The target is an acetyltransferase from Bacillales, possibly one domain of it: MIIDNLESVKFRAAQRADLNFIAELESAPENAVFIQPWSIQKHELSLSNPDIRYFIIEAVPDDSPVGYIILAGLCSPHDSLELTRIVISRKGGGYGTAAFRLLKKWAFENVSANRLWLDVKTHNERAIYLYKKMGFTLEGTLRDCIKSGDTYESLHIMSLLRSEYD

The starting binder is a nanobody: EVKLVESGGGLVQPGGSLRLSCAASGSISRFNTMGWYRQTPGKQRDLVADIFIDGSTYYGDSVKGRFTISRDNTKNTVYLQMNSLKPEDTAVYYCYGETVKADDYWGQGTQVTVSS

Predicted structure:
């Protein structure tokens, strides 16, 4: 789905051909410290799931792919949409901010969600800063919920409500 | 339409202090982020400090430990307390606010000059 916009990026519905791009981004060292890569098979199953939406983020003038988004909860009876992943391939161009502007519009105006939420590793200070700047509020922390080698990591749960967006 | 008006700028000696104020013509609770940027001639605006709707703050590296941002919702005003000022802090300081929909609002700027 292409969403008309005022920003430096647009969203395109992802297809199977896009999964190589997605897998390469997930395995890049700068991303792998913060997200768990999925197998191609898991991405294929998710792409066909009606509860899940994949977008490719494209830069506006040249349509080059600059990131991707995975959302879950389209079939939720609670109007609660999870931002499962957002990954930007080119930093410093304002693409993350632009993508979030479009995502909030899509979530609250097109999907009519009540709640857009995410989790983030507590040590991912850059992402936490961006999410706060985008209007997300910390709801709580899942303590030591991920085993990482001989250590444990925690996740913040953050959300944005329709009443805060409106 | 909310307007943002800065005050408190001026000339100060190195090591001195200034307090900038940013008065809003309406409720600042509409802003999910408010803050200060600064600009020296010929350069891009640099982040000085953010204050978020939940009260948490963020500072640019060059001012951390010396500057403090705060807000008073009853006065619809955001403050920047600037201590231990250096000549490198000389700039035009802009107040800004940003809504959840990413509409941004900017003040006109106030000059801060740190000089002997």
């Amino acid at each position: 789905m292409i969403i008309d916009n005022l920003e430096s990026v647009k969203f395109r519905a992802a297809q199977r051909a896009d999964l190589n791009f997605i897998a390469e981004l997930e395995s890049a060292p700068e991303n792998a410290v913060f997200i768990q890569p999925w197998s191609i098979q898991k991405h294929e199953l998710s792409l066909s799931n009606p509860d899940i939406r994949y977008f490719i983020i494209e830069a506006v003038p040249d349509d080059s792919p600059v990131g991707y988004i995975i959302l879950a909860g389209l079939c939720s009876p609670h109007d609660s949409l999870e931002l499962t992943r957002i990954v930007i391939s080119r930093k410093g161009g304002g693409y993350g901010t632009a993508a979030f502007r479009l995502l909030k519009k899509w979530a609250f105006e097109n999907v009519s969600a009540n709640r857009l939420w995410l989790d983030v590793k507590t040590h991912n200070e850059r992402a936490i800063y961006l999410y706060k700047k985008m209007g997300f509020t910390l709801e709580g922390t899942l303590r030591d919920c991920i085993k990482s080698g001989d250590t444990y990591e925690s996740l913040h749960i953050m959300s944005l409500l329709r009443s805060e967006y409106d | 339409e909310v307007k943002l008006v800065e005050s408190g700028g001026g000339l100060v000696q190195p090591g001195g202090s200034l307090r900038l104020s940013c008065a809003a013509s309406g409720s600042i609770s509409r802003f999910n982020t408010m803050g200060w940027y600064r600009q020296t001639p010929g350069k891009q605006r640099d982040l000085v400090a953010d204050i978020f709707i939940d009260g948490s703050t963020y500072y640019g590296d060059s001012v951390k430990g010396r500057f403090t941002i705060s807000r008073d919702n009853t006065k619809n005003t955001v403050y920047l307390q600037m201590n231990s000022l250096k000549p490198e802090d000389t700039a035009v300081y802009y107040c800004y606010g940003e809504t959840v929909k990413a509409d941004d609002y900017w003040g006109q700027g106030t000059q801060v000059t740190v000089s002997s």

Residues are numbered sequentially along each chain, not by an antibody scheme. The site is largely helical and rich in positive charge. The binder's CDR1 and CDR2 loops meet target Y129, K132, K133 and G135, while CDR3 reaches target R101, K104, K133, L160, E164 and Y165. Every swap is made in the binder, on the running best. All structures and binding effects here are computed and would need confirming by experiment.

## Step 1: T33I and F52K

Problem: Binder T33 grazes target K132 and K133, while F52 rests against both and Y129. Might the T33I, F52K variant be expected to bind more poorly?

Solution: Yes, far poorer binding is expected, and no reliable pose emerges. A lysine placed beside two target lysines may be repelled, but the two swaps cannot be judged separately.

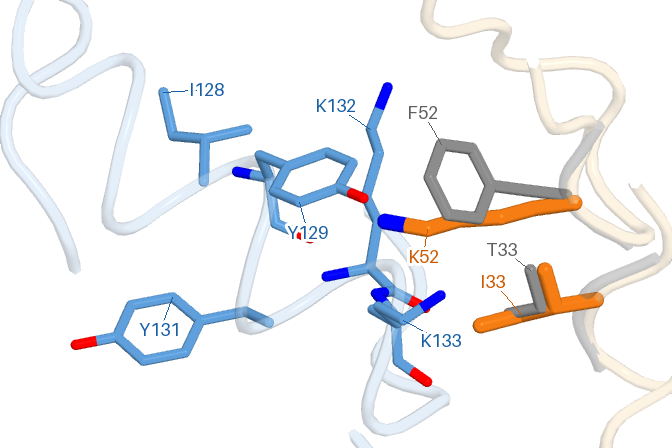
T33I and F52K laid onto the earlier pose near target Y129, K132 and K133, with old side chains gray, new ones orange and target residues blue. Only one of the repeated predictions is pictured each time, with dashes for its possible hydrogen bonds; some don't hold up in repeat predictions, and the text doesn't count them.

## Step 2: Y58H

Problem: Binder Y58, in CDR2, lies against target Y129. Is complex formation predicted to be favoured or disfavoured by Y58H?

Solution: Neither, so Y58 stays. Histidine keeps the contact, although binder D50 loses its salt bridge to target K133. A smaller aromatic ring seems adequate here.

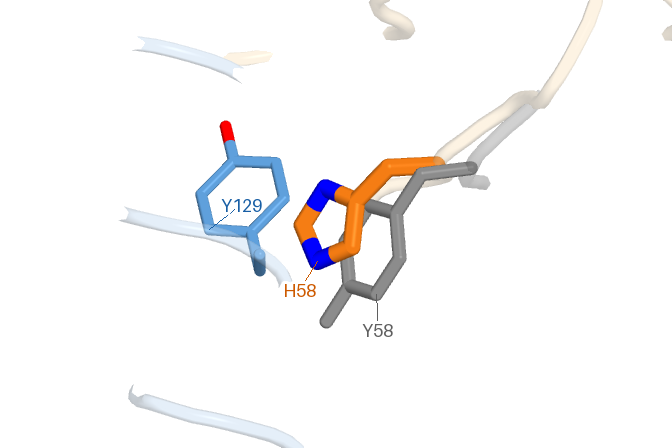
Y58H beside target Y129.

## Step 3: I53K

Problem: Binder I53, in CDR2, has no lasting contact with the target. Can you tell me whether I53K improves or worsens predicted binding?

Solution: It improves it, and the variant becomes the running best. K53 forms a salt bridge with target E164 and a hydrogen bond to the backbone of G135. Its long, charged side chain probably reaches partners that isoleucine cannot use.

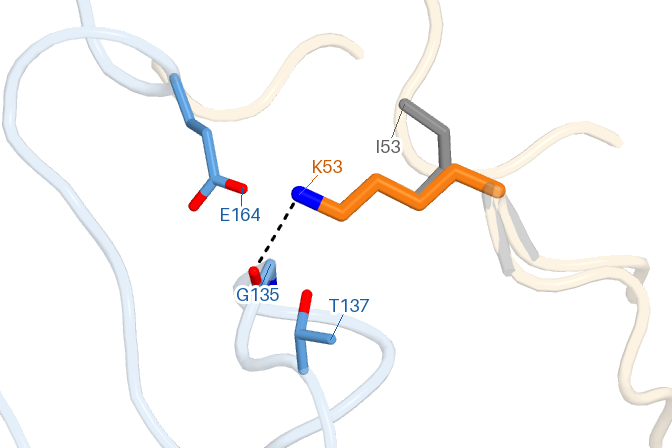
I53K with target G135, T137 and E164.

## Step 4: F52W

Problem: Binder F52, in CDR2, sits against target Y129, K132 and K133. Is the F52W variant a predicted improvement over the running best?

Solution: No, it is a large setback, with no dependable pose. Tryptophan's double ring may be too bulky for this space, and F52 stays.

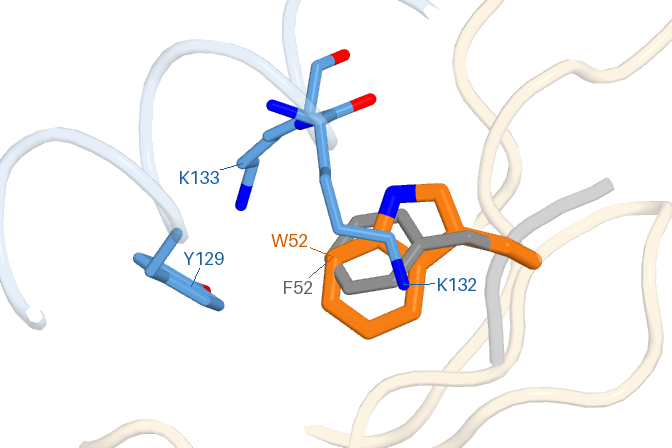
F52W with target Y129, K132 and K133.

## Step 5: F52L

Problem: Binder F52 still covers target Y129, K132 and K133. Does F52L enhance modelled binding?

Solution: No, it is about unaltered, and F52 is kept. Leucine touches the same residues, suggesting that moderate hydrophobic bulk matters more than aromaticity. Binder T33 gains packing and a backbone hydrogen bond with target K133, and binder D54 pairs with target K132, while binder Y96 loses its hydrogen bond to K133.

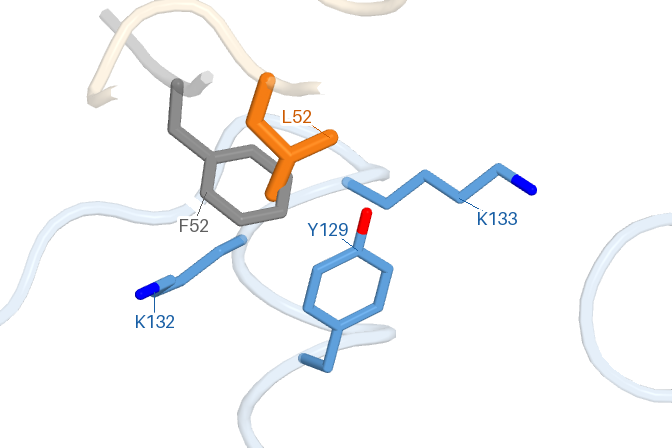
F52L with target Y129, K132 and K133.

## Step 6: S56K

Problem: Binder S56, in CDR2, hydrogen bonds to target K132. Might the S56K variant be expected to bind more poorly?

Solution: Yes, poorer binding is expected, so S56 remains. K56 finds no stable partner, and a new salt bridge from binder D54 to target K132 does not make up the loss. The swap likely trades a hydrogen bond acceptor for an unwelcome positive charge.

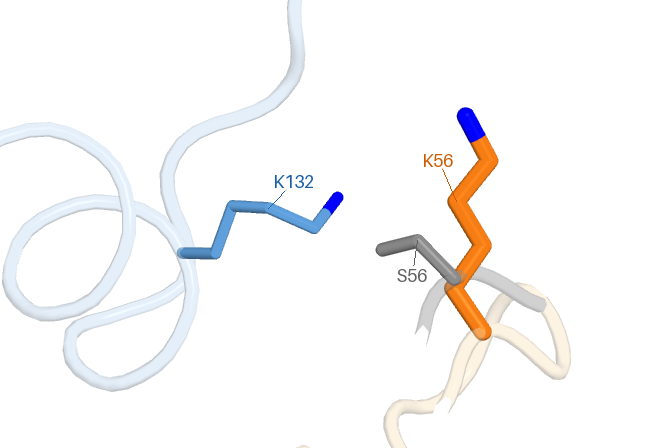
S56K near target K132.

## Step 7: Y58M

Problem: The ring of binder Y58 leans on target Y129. Is complex formation predicted to be favoured or disfavoured by Y58M?

Solution: Disfavoured, and Y58 is retained. Methionine still touches Y129, but since histidine is tolerated, a flat ring probably suits this neighbour better than a flexible chain.

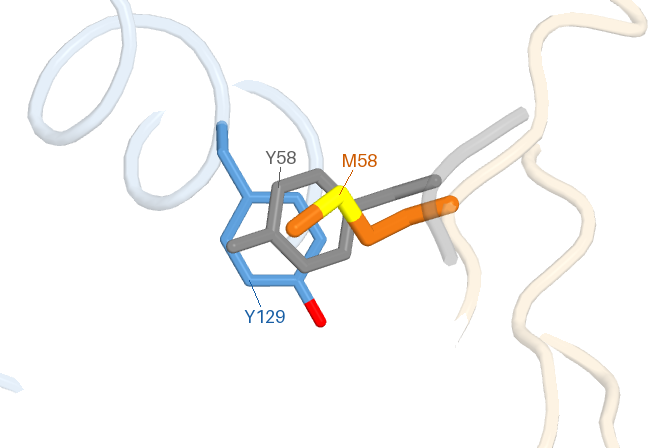
Y58M beside target Y129.

## Step 8: N32A

Problem: Binder N32, in CDR1, now hydrogen bonds to the backbone of target K132 and K133. Can you tell me whether N32A improves or worsens predicted binding?

Solution: It improves it, and A32 joins K53 in the running best. Alanine only brushes target residues K132 to G135. However, binder T33 gains a hydrogen bond to the K133 backbone and binder K53 settles against G135, while binder Y96 loses its bond to K133. The smaller side chain may let its neighbours seat better.

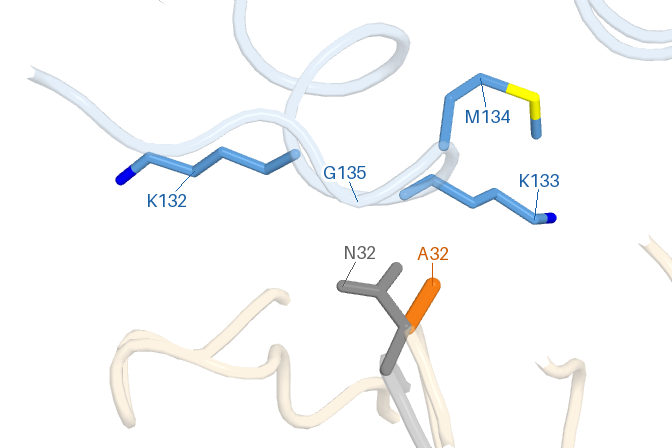
N32A with target K132, K133, M134 and G135.

## Step 9: K101D

Problem: Binder K101, in CDR3, lies along target Y165. Is the K101D variant a predicted improvement over the running best?

Solution: No, it is far worse and yields no trustworthy pose, so K101 stays. Aspartate both shortens the side chain and reverses its charge, and either could matter.

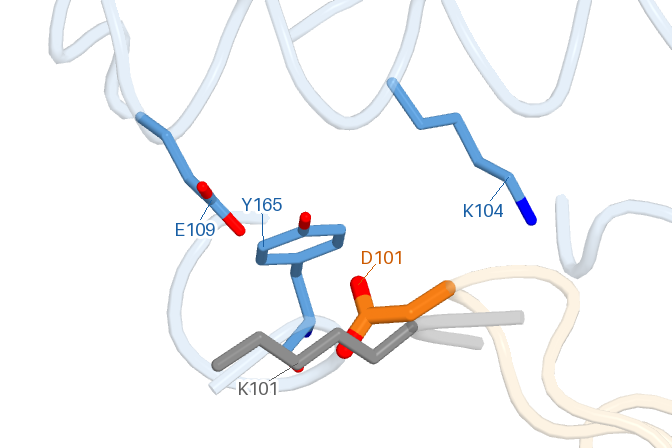
K101D laid onto the earlier pose near target K104, E109 and Y165.

## Step 10: T33W

Problem: Binder T33, in CDR1, hydrogen bonds to the backbone of target K133. Does T33W enhance modelled binding?

Solution: No, it reduces it, and T33 is kept. Tryptophan preserves the bond and adds packing against K133, so the contacts do not explain the decline.

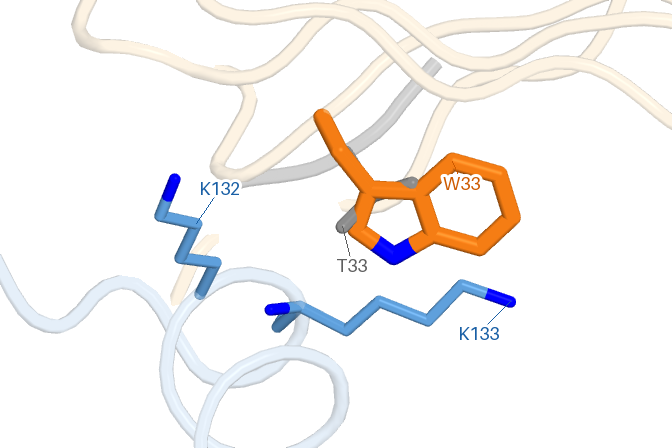
T33W with target K132 and K133.

## Step 11: F52W with A32 in place

Problem: With N32A now carried forward, binder F52 still contacts target Y129, K132 and K133. Might F52W be expected to bind more poorly in this setting?

Solution: Yes, much poorer binding is expected, and F52 stays. This time tryptophan is modelled against all three residues, yet it fares badly again. Excess bulk remains a plausible cause.

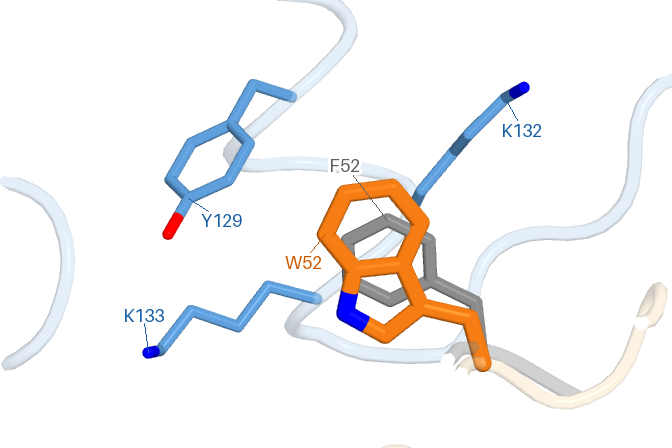
F52W with target Y129, K132 and K133.

## Step 12: V100F

Problem: Binder V100, in CDR3, nestles against target L160, E164 and Y165, and its backbone hydrogen bonds to target K104. Is complex formation predicted to be favoured or disfavoured by V100F?

Solution: Neither, so V100 remains. Phenylalanine keeps the backbone bond and touches L160 and E164, but exchanges Y165 for G135. Binder K53 loses its packing on G135, and binder E98 its salt bridge to target R101. The ring seems to redistribute contacts without net benefit.

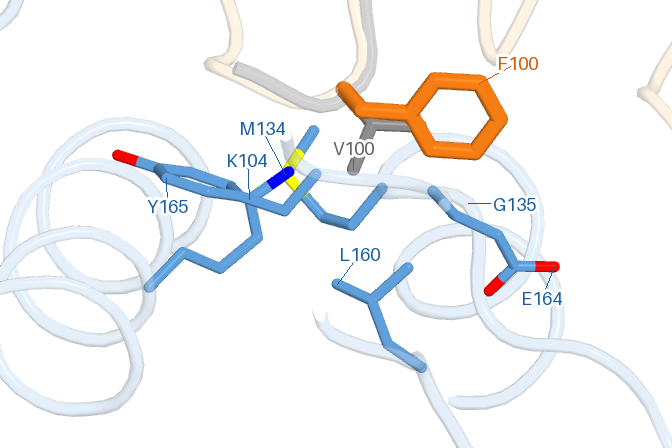
V100F with target K104, G135, L160, E164 and Y165.

## Step 13: V100G and A102I

Problem: In CDR3, binder V100 contacts target K104, L160, E164 and Y165, and binder A102 rests on target R101. Can you tell me whether V100G with A102I improves or worsens predicted binding?

Solution: The pair worsens it greatly, leaves no convincing pose and is dropped. Glycine removes hydrophobic packing and may loosen the loop, while isoleucine may crowd R101. Either or both could be responsible.

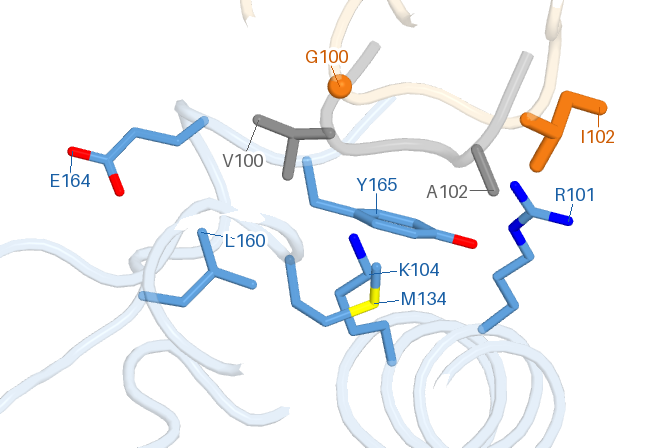
V100G and A102I with target R101, K104, L160, E164 and Y165.

## Step 14: D50S and Y58F

Problem: In CDR2, binder D50 hydrogen bonds to target Y129, and binder Y58 lies against the same residue. Is the D50S, Y58F variant a predicted improvement over the running best?

Solution: No, it is a major setback, and neither swap is kept. F58 still touches Y129, but S50 makes no lasting contact. Losing aspartate's hydrogen bond is the likelier cause, though neither swap is tested alone.

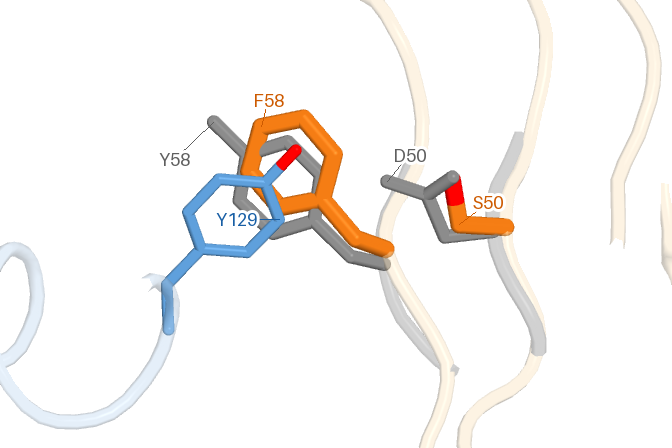
D50S and Y58F beside target Y129.

## Step 15: A102D and D104E

Problem: In CDR3, binder A102 touches target R101, while binder D104 has no regular partner. Does A102D with D104E enhance modelled binding?

Solution: Yes, and both swaps enter the running best. D102 keeps the packing and forms salt bridges with target R101 and K104. Binder E104 also pairs with R101, and binder Y105 now meets target I2. Acids likely complement this basic patch, though the credit cannot be divided between them.

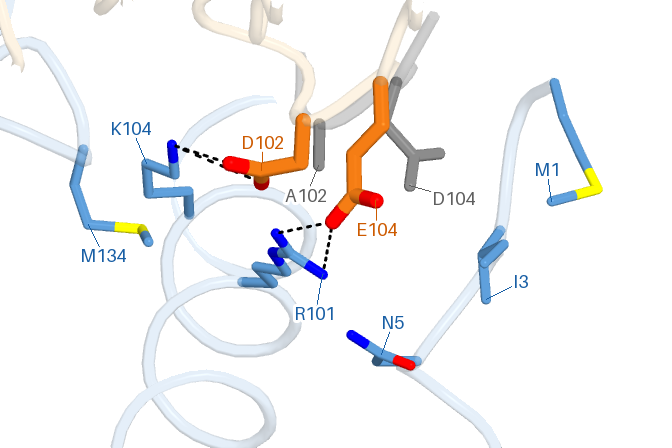
A102D and D104E with target R101, K104 and nearby M1, I3 and N5.

## Step 16: K101Y

Problem: Binder K101 still runs alongside target Y165. Might the K101Y variant be expected to bind more poorly?

Solution: Yes, far poorer binding is expected, with no credible pose, so K101 stays. As aspartate also fares badly, lysine's positive charge or flexible reach may matter, although its packing on Y165 hardly explains such sensitivity.

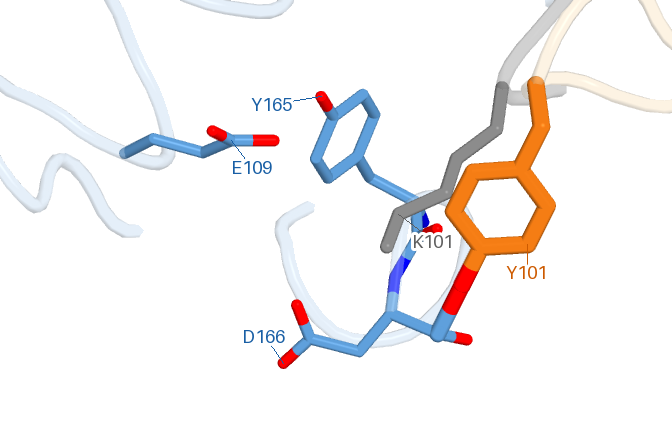
K101Y near target E109, Y165 and D166.

## Step 17: D102W

Problem: Binder D102 sits against target R101 and forms salt bridges with it and target K104. Is complex formation predicted to be favoured or disfavoured by D102W?

Solution: Strongly disfavoured, with no reliable pose, and D102 is retained. Tryptophan cannot form those salt bridges and is probably too large for a position where alanine and aspartate fit.

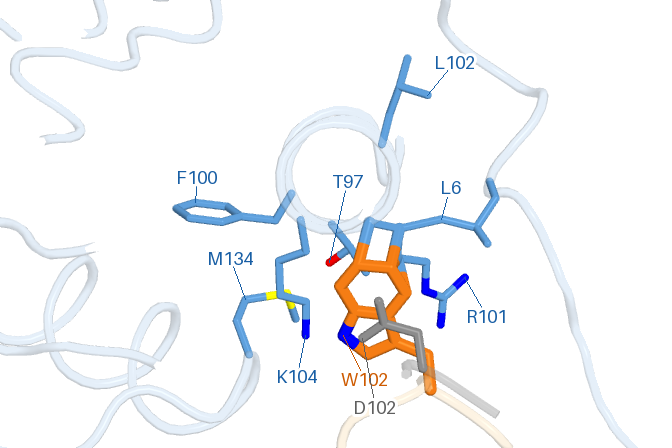
D102W with target R101, K104 and surrounding residues.

## Step 18: S56T and E104T

Problem: Binder S56 hydrogen bonds to target K132, and binder E104 forms a salt bridge with target R101. Can you tell me whether S56T with E104T improves or worsens predicted binding?

Solution: Neither; the pair looks neutral and is not adopted. T56 keeps the hydrogen bond, while T104 disengages and binder Y105 leaves target I2. The E104 salt bridge may therefore be dispensable, unless T56 offsets its loss.

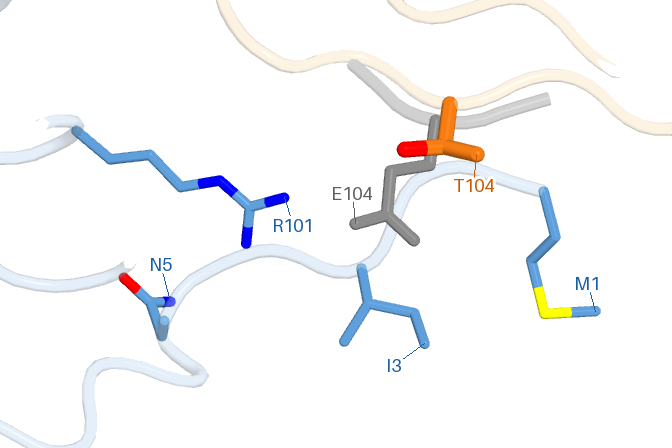
E104T near target M1, I3, N5 and R101.

## What the target wants

The best design overall carries N32A, I53K, A102D and D104E: EVKLVESGGGLVQPGGSLRLSCAASGSISRFATMGWYRQTPGKQRDLVADIFKDGSTYYGDSVKGRFTISRDNTKNTVYLQMNSLKPEDTAVYYCYGETVKDDEYWGQGTQVTVSS

It is predicted to bind far better than the starting nanobody, with moderate confidence in the modelled interface.

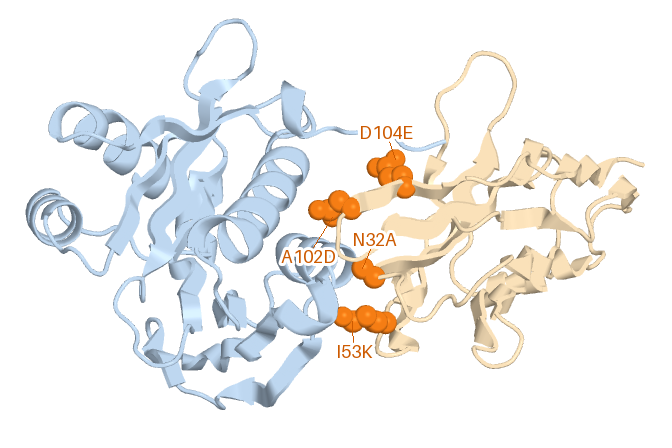
The final complex, with the target pale blue, the binder pale orange and the side chains that differ from the start as orange spheres.

Around target Y129, K132 and K133, the predictions favour a medium-sized hydrophobic residue at binder position 52, an aromatic ring at 58 and a small hydroxyl-bearing residue at 56. Aspartate at 50 is probably worth keeping. In CDR1 they favour alanine at 32 beside threonine at 33, and in CDR2 a lysine at 53 that reaches target G135 and E164.

In CDR3, they favour valine or phenylalanine at 100 against target L160, lysine at 101 beside target Y165, and acids facing target R101 and K104. Aspartate at 102 appears more important there than glutamate at 104.

The predictions argue against tryptophan at binder positions 33, 52 and 102, lysine at 56, methionine at 58, and aspartate or tyrosine at 101. Matching charge and size to each local patch seems to serve better than adding bulk.